Fitting a nanobody to a Bacillus DUF3221 domain-containing protein

How does a binder hold a surface that is partly greasy and partly charged? On this DUF3221 domain-containing protein from Bacillus, a helical stretch offers nonpolar side chains, while the neighboring strands mix hydrophobic residues with acids and bases. Covering nonpolar surface is generally favorable, but polar groups stripped of water need new partners.

Target sequence: MPVVKIEGVFMGASMVEKEYEGNKKTTVVVDLYQKGEKGNETVRVSSKEVTLFPTISGGYKLGDEFKCLASVSAYKNNAYYNLQQIVK

Starting nanobody: EVQLVESGGGLVQPGRSLTLSCAASGFTSKVDVVGWYRQAPGKQRELVAAIVDGKIIYADSVKGRFTISRDNAKNSIYLQMNSLRPEDTALYYCAIWLEIAPIGNEVEFKAYWGQGTQVTVSS

Computed backbone of the complex, before any changes:
Amino acid sequence: MPVVKIEGVFMGASMVEKEYEGNKKTTVVVDLYQKGEKGNETVRVSSKEVTLFPTISGGYKLGDEFKCLASVSAYKNNAYYNLQQIVK
Amino acid sequence: EVQLVESGGGLVQPGRSLTLSCAASGFTSKVDVVGWYRQAPGKQRELVAAIVDGKIIYADSVKGRFTISRDNAKNSIYLQMNSLRPEDTALYYCAIWLEIAPIGNEVEFKAYWGQGTQVTVSS
Repeated sequence: MPVVKIEGVFMGASMVEKEYEGNKKTTVVVDLYQKGEKGNETVRVSSKEVTLFPTISGGYKLGDEFKCLASVSAYKNNAYYNLQQIVK
Repeated sequence: EVQLVESGGGLVQPGRSLTLSCAASGFTSKVDVVGWYRQAPGKQRELVAAIVDGKIIYADSVKGRFTISRDNAKNSIYLQMNSLRPEDTALYYCAIWLEIAPIGNEVEFKAYWGQGTQVTVSS
């Protein structure tokens, strides 16, 4: 599974909750803004570790630089970035 | 209006204990995310302890010395600080995240912060 360094401008953190057969599944998501060669994009990095939410959401302000290592996976023709480590 | 008021700070000698309290009011929603943060002069604000959907986390520097707890009936959040050290000197803030109406399957949270209570550990 490839690991990439992702850098961007912190645009916020949120949680995505879904219920399946009475069980909640929660993913922490971080939205980053990146200025690209042919346009600007929001890049989303996610984690199943919900304890990251207060660390990220309370530790970063809008506009801060956010750096991380993420593993990349593909699902139904989309790339997904799974947060492995926050880089200072 | 949402209000968080910290109390319990003060000047203490190394090795002593303090209990910080945070009284939260002005909302009716269930609060699933609460935390204590601290900021020393010239340093970045850091997480001290949090409760996230029933799970508790601590900064490595305070594990085994500090305990976060909450009383949902009183909307109060506590931080028991034992074996205090000079490096624990900081302005301590409590924070809560309240759910804003969900959009689709995403839940957005808005953070609310207290004004802080000073803890100074010095001889």

All structures and outcomes here are computed rather than measured, and real binding may differ. Numbering runs sequentially along each chain, without an antibody scheme.

At the start, the nanobody's CDR1, CDR2 and several framework residues meet the target's helical stretch from V50 to G58, while CDR3 reaches both that stretch and the strands. Each trial makes a substitution in the working design, the best variant so far, and is compared with it.

Should E106W go into the affinity-maturation round? No; it is predicted to undermine binding. In CDR3, the glutamate lies against target V16 and forms a salt bridge with target R44. With tryptophan, the model cannot place the binder reliably. A bulky ring may suit this charged patch poorly, though there are no dependable new contacts to confirm that.

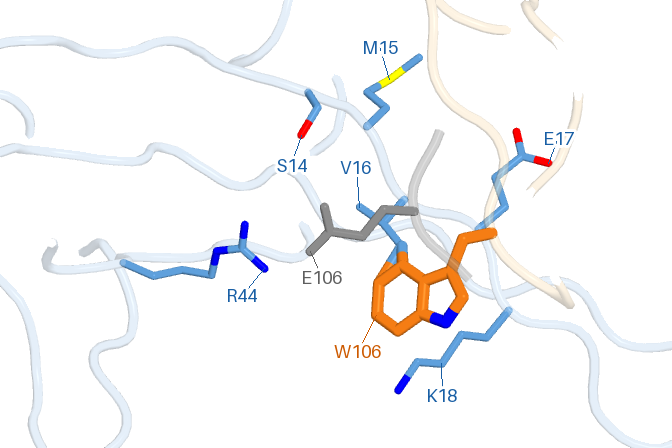
E106W, with the old side chain gray, the new one orange, and target residues including V16 and R44 blue. Dashes in these pictures mark polar contacts in a single prediction; the description keeps to bonds found in a majority of the models.

Does W97Y reduce binding to the target? No, predicted binding holds. This CDR3 tryptophan covers target F53, S57 and G58 and hydrogen bonds to S57. Tyrosine still covers F53 and S57, and bonds to the G58 backbone instead. Another aromatic ring with a polar group apparently does a similar job, but without a gain, W97 stays.

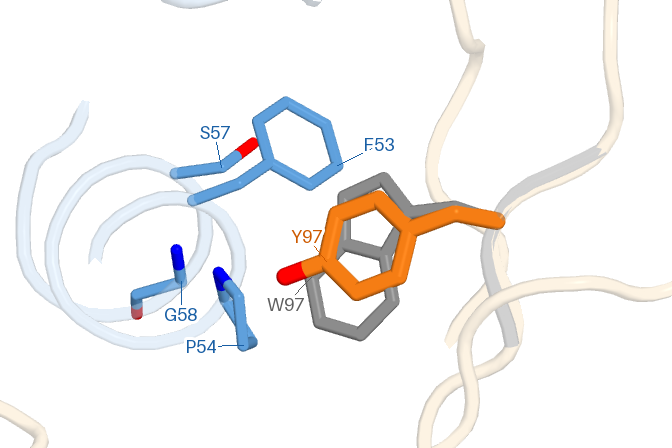
W97Y beside target F53, P54, S57 and G58.

Is the A50L variant predicted to be the better binder here? No, it is predicted to be far worse. The CDR2 alanine rests its methyl group on target P54, and the leucine variant has no trustworthy bound arrangement. Its branched shape may fit awkwardly against the proline, but the contacts do not establish a cause.

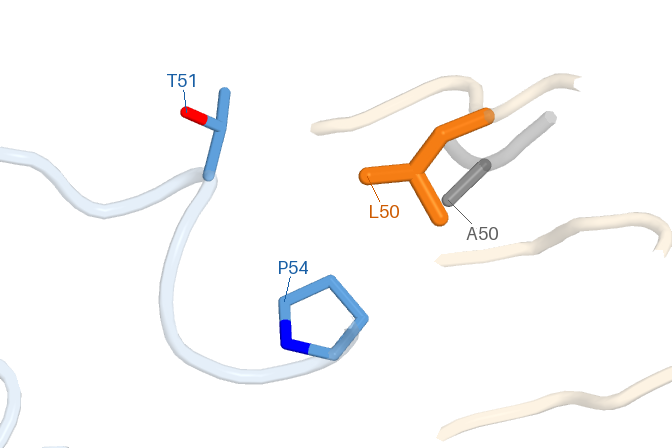
A50L near target T51 and P54.

Would N105Q strengthen how the binder grips the target? No, modelled binding stays roughly where it was. Either amide at this CDR3 position touches target K18, and the glutamine variant adds a backbone-to-backbone hydrogen bond with target E17. Such a bond uses no side-chain atoms, so the longer amide may have little of its own to offer. N105 remains.

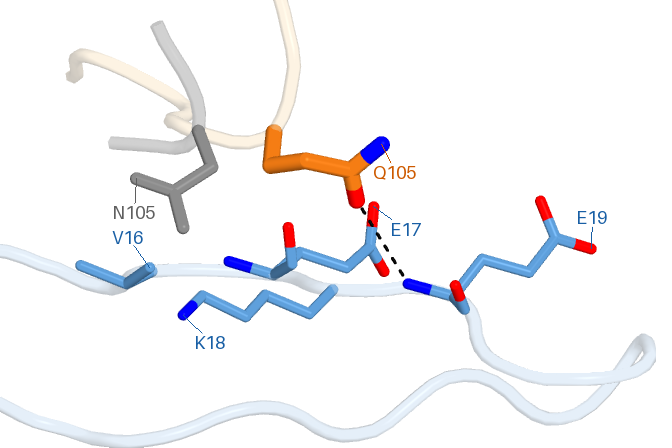
N105Q alongside target V16, E17, K18 and E19.

True or false: D53L would boost the binder's affinity for the target. True, predicted affinity goes up. The CDR2 aspartate has no consistent partner, whereas leucine meets target V50. Replacing a charge with hydrocarbon beside a valine plausibly extends the hydrophobic interface. Binder N105 also gains the backbone bond to target E17. D53L enters the working design.

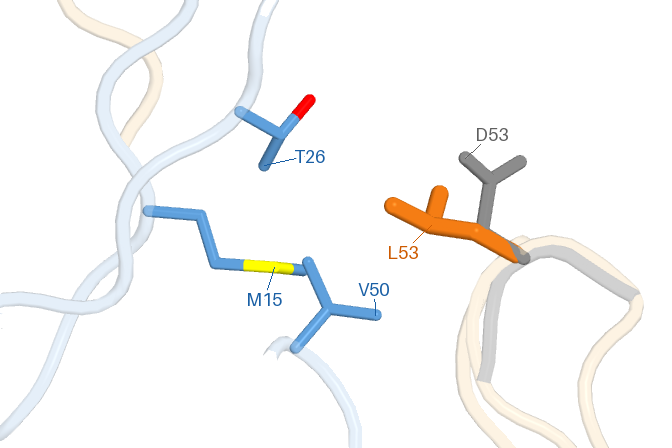
D53L with target M15, T26 and V50.

Should F109L go into the affinity-maturation round? It is optional; computed binding seems unaffected. The CDR3 phenylalanine spans target M15 on a strand and F53 in the helical stretch. Leucine keeps only the F53 contact, which suggests that a fairly large aliphatic group can suffice here. The working design retains F109.

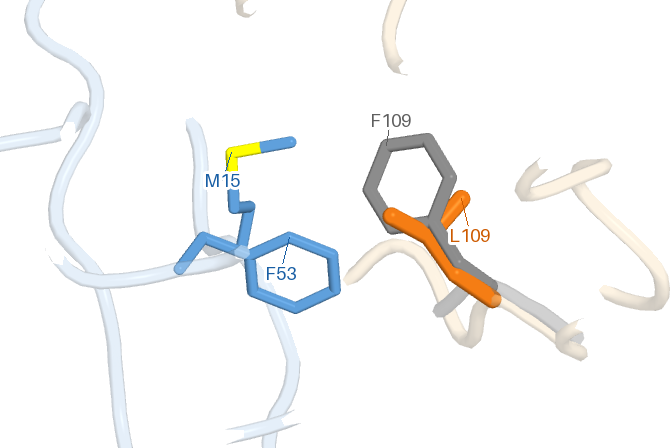
F109L next to target M15 and F53.

Does W97E reduce binding to the target? Yes, it sharply reduces predicted binding. Tryptophan lays a broad ring over target F53, S57 and G58, while the glutamate variant yields no convincing complex. Removing that cover and bringing a charge to a largely nonpolar patch could both be costly.

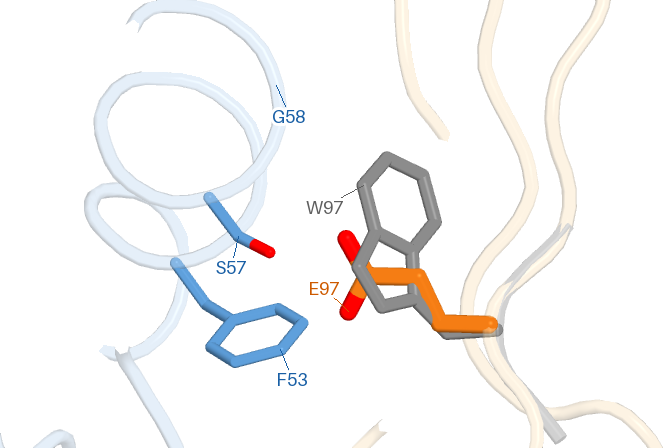
W97E, laid onto the earlier design's pose, with target F53, S57 and G58.

Is the W97S variant predicted to be the better binder here? No, it is predicted to be much worse. The binder's placement again becomes uncertain. Serine is uncharged and can hydrogen bond, but it is presumably far too short to replace tryptophan's reach from target F53 to G58.

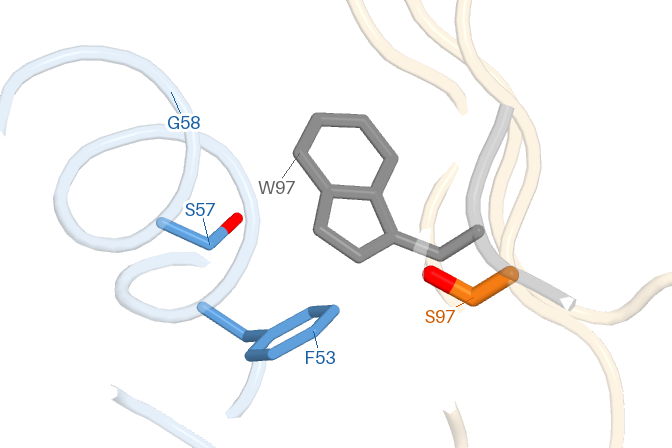
W97S shown with target F53, S57 and G58.

Would A50F strengthen how the binder grips the target? No, the expected grip is about the same. Like alanine, phenylalanine sits on target P54. Binder L47 gains contact with that proline, while binder W97 loses its hydrogen bond to target S57 and binder W113 leaves target G58. These changes may offset each other. Since the ring is tolerated, size alone cannot explain the result with leucine. A50 stays.

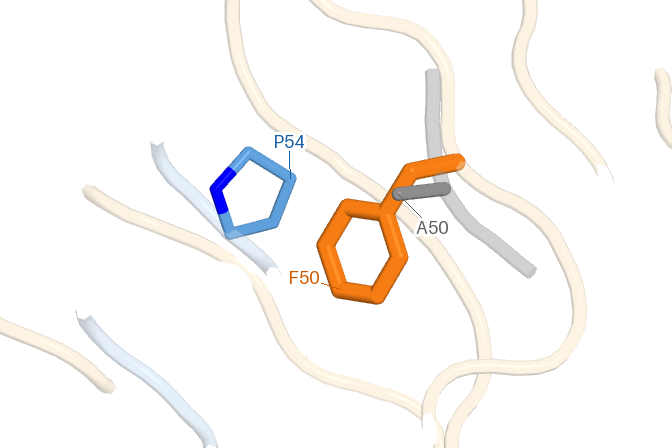
A50F beside target P54.

True or false: W97M would boost the binder's affinity for the target. False; predicted affinity falls steeply. The model finds no dependable binding geometry to replace tryptophan's fit against target F53, S57 and G58. Methionine is sizable and hydrophobic, so greasiness alone seems insufficient. The flat, rigid face shared by tryptophan and tyrosine is a likelier requirement.

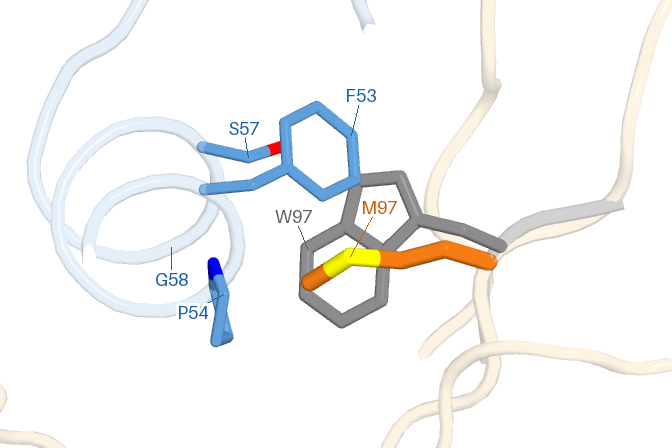
W97M near target F53, P54, S57 and G58.

Should P102R go into the affinity-maturation round? Yes; it is predicted to boost binding. The CDR3 proline makes no lasting contact, but arginine forms a salt bridge with target E17. A long, positive side chain reaching an acid is the likely benefit, although removing proline may also free the loop. Elsewhere, binder V52 replaces binder K55 against target T51, and binder W97 adds contact with target P54. P102R joins D53L in the working design.

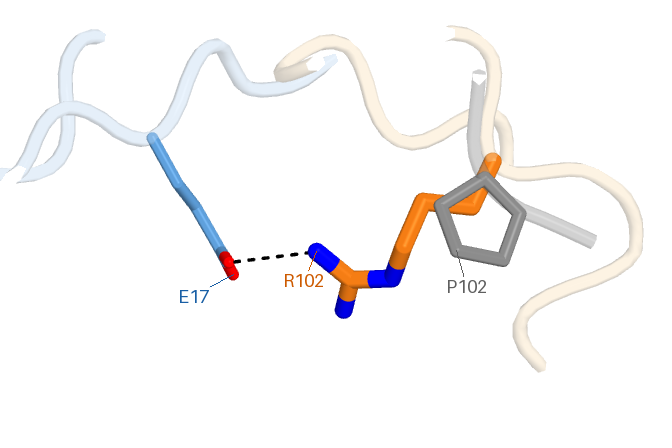
P102R with target E17.

Does E106R reduce binding to the target? No, binding holds in the prediction. In the working design, glutamate pairs with target R44 but lies near the like charge of target D31. Arginine reverses this, pairing with D31 while approaching R44. Both residues hydrogen bond to target S14 and touch target V16. Either charge thus meets attraction and repulsion, which may explain the tie. E106 is kept.

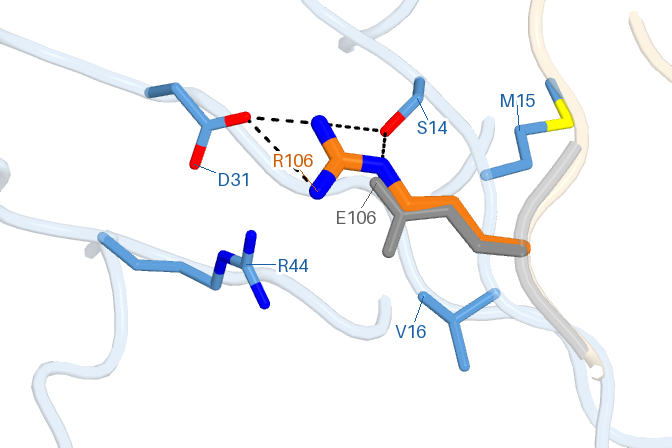
E106R among target S14, M15, V16, D31 and R44.

Is the V52L variant predicted to be the better binder here? No, it is predicted to be worse. The CDR2 valine nestles against target V50, T51 and P54, and leucine trades T51 for F53. Its neighbor, binder L53, loses target T26 and V50, while binder W97 loses target P54. Binder Q44 gains a hydrogen bond to the target G59 backbone, but binder R45 nears the like charge of target K61. The longer side chain seems to unsettle the surrounding fit.

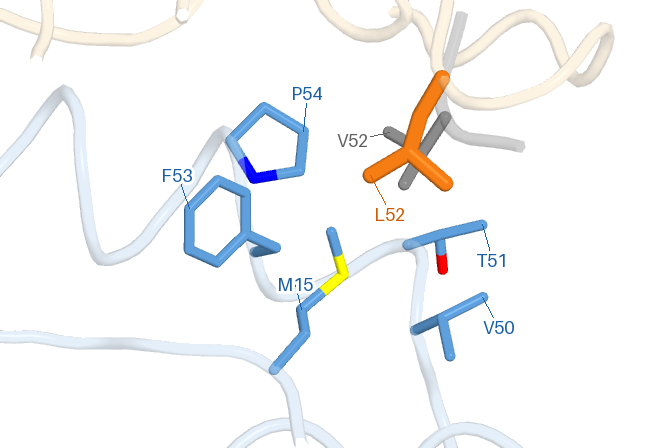
V52L with target M15, V50, T51, F53 and P54.

Would V107Y strengthen how the binder grips the target? No, it weakens the modelled grip. This CDR3 valine pairs its backbone with that of target M15 and leans on target E17. Tyrosine keeps those contacts and adds a hydrogen bond to E17, but binder R102 loses its salt bridge there, and binder L47 loses target T55. Tyrosine may be displacing a more useful partner for the acid.

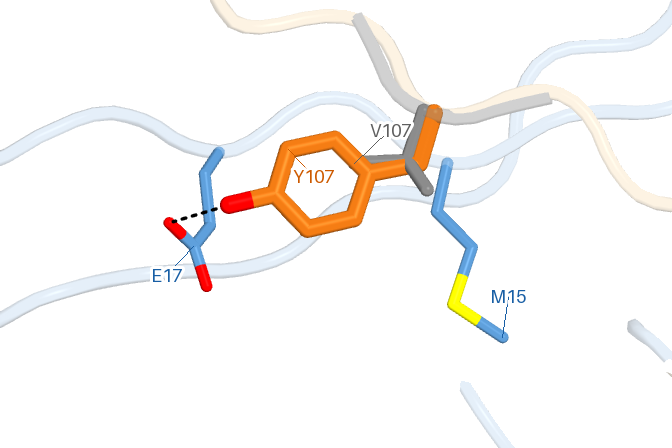
V107Y beside target M15 and E17.

True or false: F109V would boost the binder's affinity for the target. False; computed affinity goes down. Valine keeps target F53 and gives up target M15, but leucine does likewise without penalty. This time binder W97 also loses target P54 and binder N105 loses a hydrogen bond to the target E17 backbone, although binder K55 regains target T51. Valine may be too short to support the loop's packing.

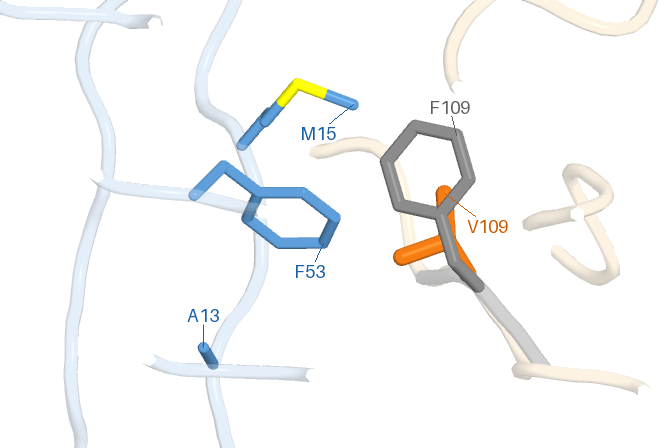
F109V near target A13, M15 and F53.

Should E108F go into the affinity-maturation round? Yes; it is expected to improve binding. The CDR3 glutamate only grazes target S14, whereas phenylalanine settles against it. The ring plausibly covers more of the strand, and removing a poorly engaged charge may help too. E108F is carried forward with D53L and P102R.

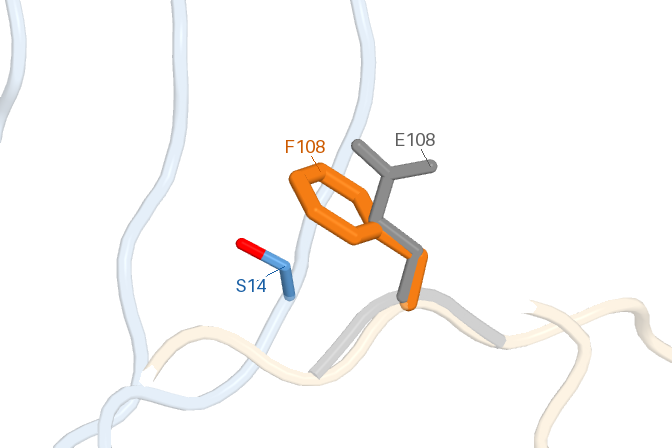
E108F next to target S14.

Does W97V reduce binding to the target? Yes, predicted binding drops greatly. Tryptophan now covers target F53, P54, S57 and G58, while valine reaches only F53, and the binder shifts. Binder V33 moves from target F53 to M15, and binder R102 and N105 lose their salt bridge and backbone pairing with target E17. New hydrogen bonds from binder Q44 and R45 to the target backbone do not compensate. The ring seems to help position the whole nanobody.

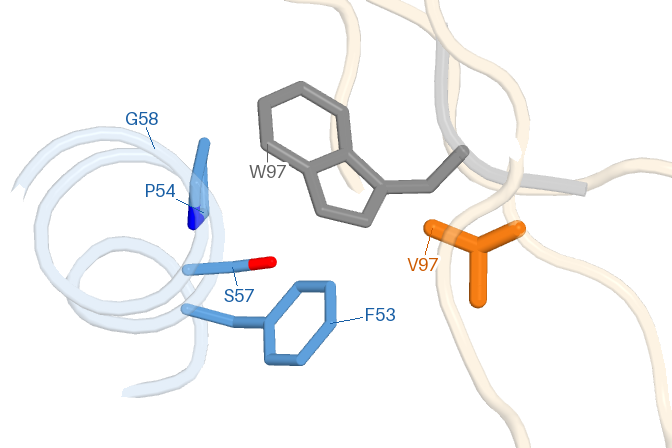
W97V with target F53, P54, S57 and G58.

Is the I57L variant predicted to be the better binder here? No, it is predicted to be comparable. Both isomers at this CDR2 position rest on target T51, and binder V33 picks up target P54. This contact appears indifferent to where the side chain branches, and I57 remains.

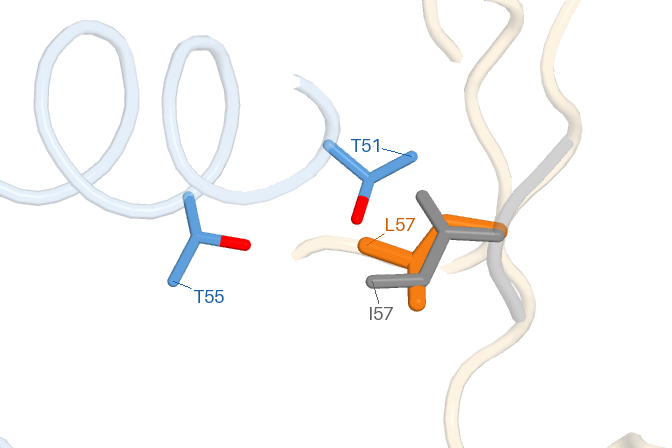
I57L alongside target T51 and T55.

Would V33I strengthen how the binder grips the target? No, predicted binding stays about level. The CDR1 valine touches target F53. Isoleucine additionally reaches target M15, as does binder L53 in this variant. The contacts do not explain why the extra packing brings no gain, and V33 is retained.

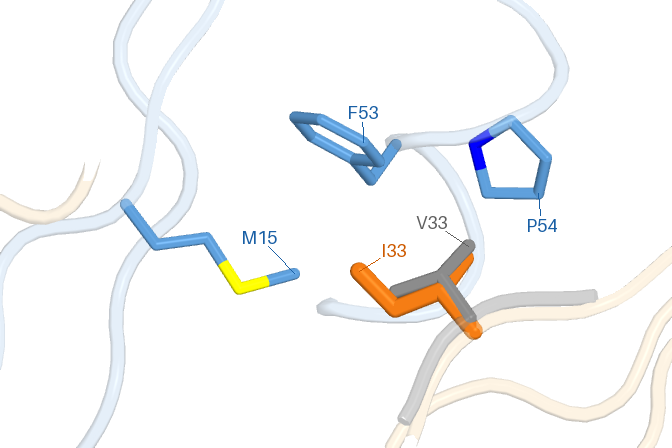
V33I near target M15, F53 and P54.

The best design in this ranked series is D53L+P102R+E108F. It is predicted to bind far better than the start, and its interface is modelled with confidence.

Final nanobody: EVQLVESGGGLVQPGRSLTLSCAASGFTSKVDVVGWYRQAPGKQRELVAAIVLGKIIYADSVKGRFTISRDNAKNSIYLQMNSLRPEDTALYYCAIWLEIARIGNEVFFKAYWGQGTQVTVSS

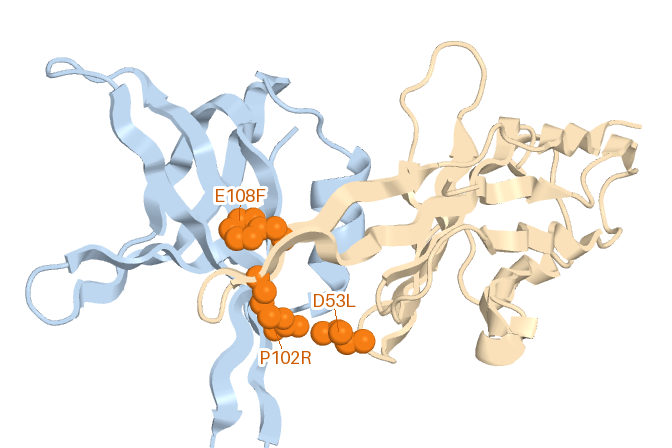
The whole final complex, with the target pale blue, the binder pale orange, and the side chains of D53L+P102R+E108F as orange spheres.

What, then, does this target want from a binder? On the helical stretch, the predictions favor an aromatic anchor at binder position 97, tryptophan or, in the one setting tried, tyrosine. Around it, nonpolar binder residues V33, L47, A50, V52, L53 and I57 cover the target from V50 to T55. Framework Y37 hydrogen bonds to the target P54 backbone and joins binder W113 against target G58.

Along the strands, the predictions favor arginine at binder position 102 to pair with target E17, phenylalanine at 108 over target S14, and phenylalanine or leucine at 109 against target F53. Binder position 106 accepts glutamate or arginine between target D31 and R44, while binder N105 and V107 pair backbone to backbone with target E17 and M15.

The predictions disfavor the nonaromatic residues tried at binder position 97, leucine at 50 or 52, tryptophan at 106, tyrosine at 107 and valine at 109. They favor giving poorly engaged side chains a suitable partner while preserving the packing and charge pairs already in place.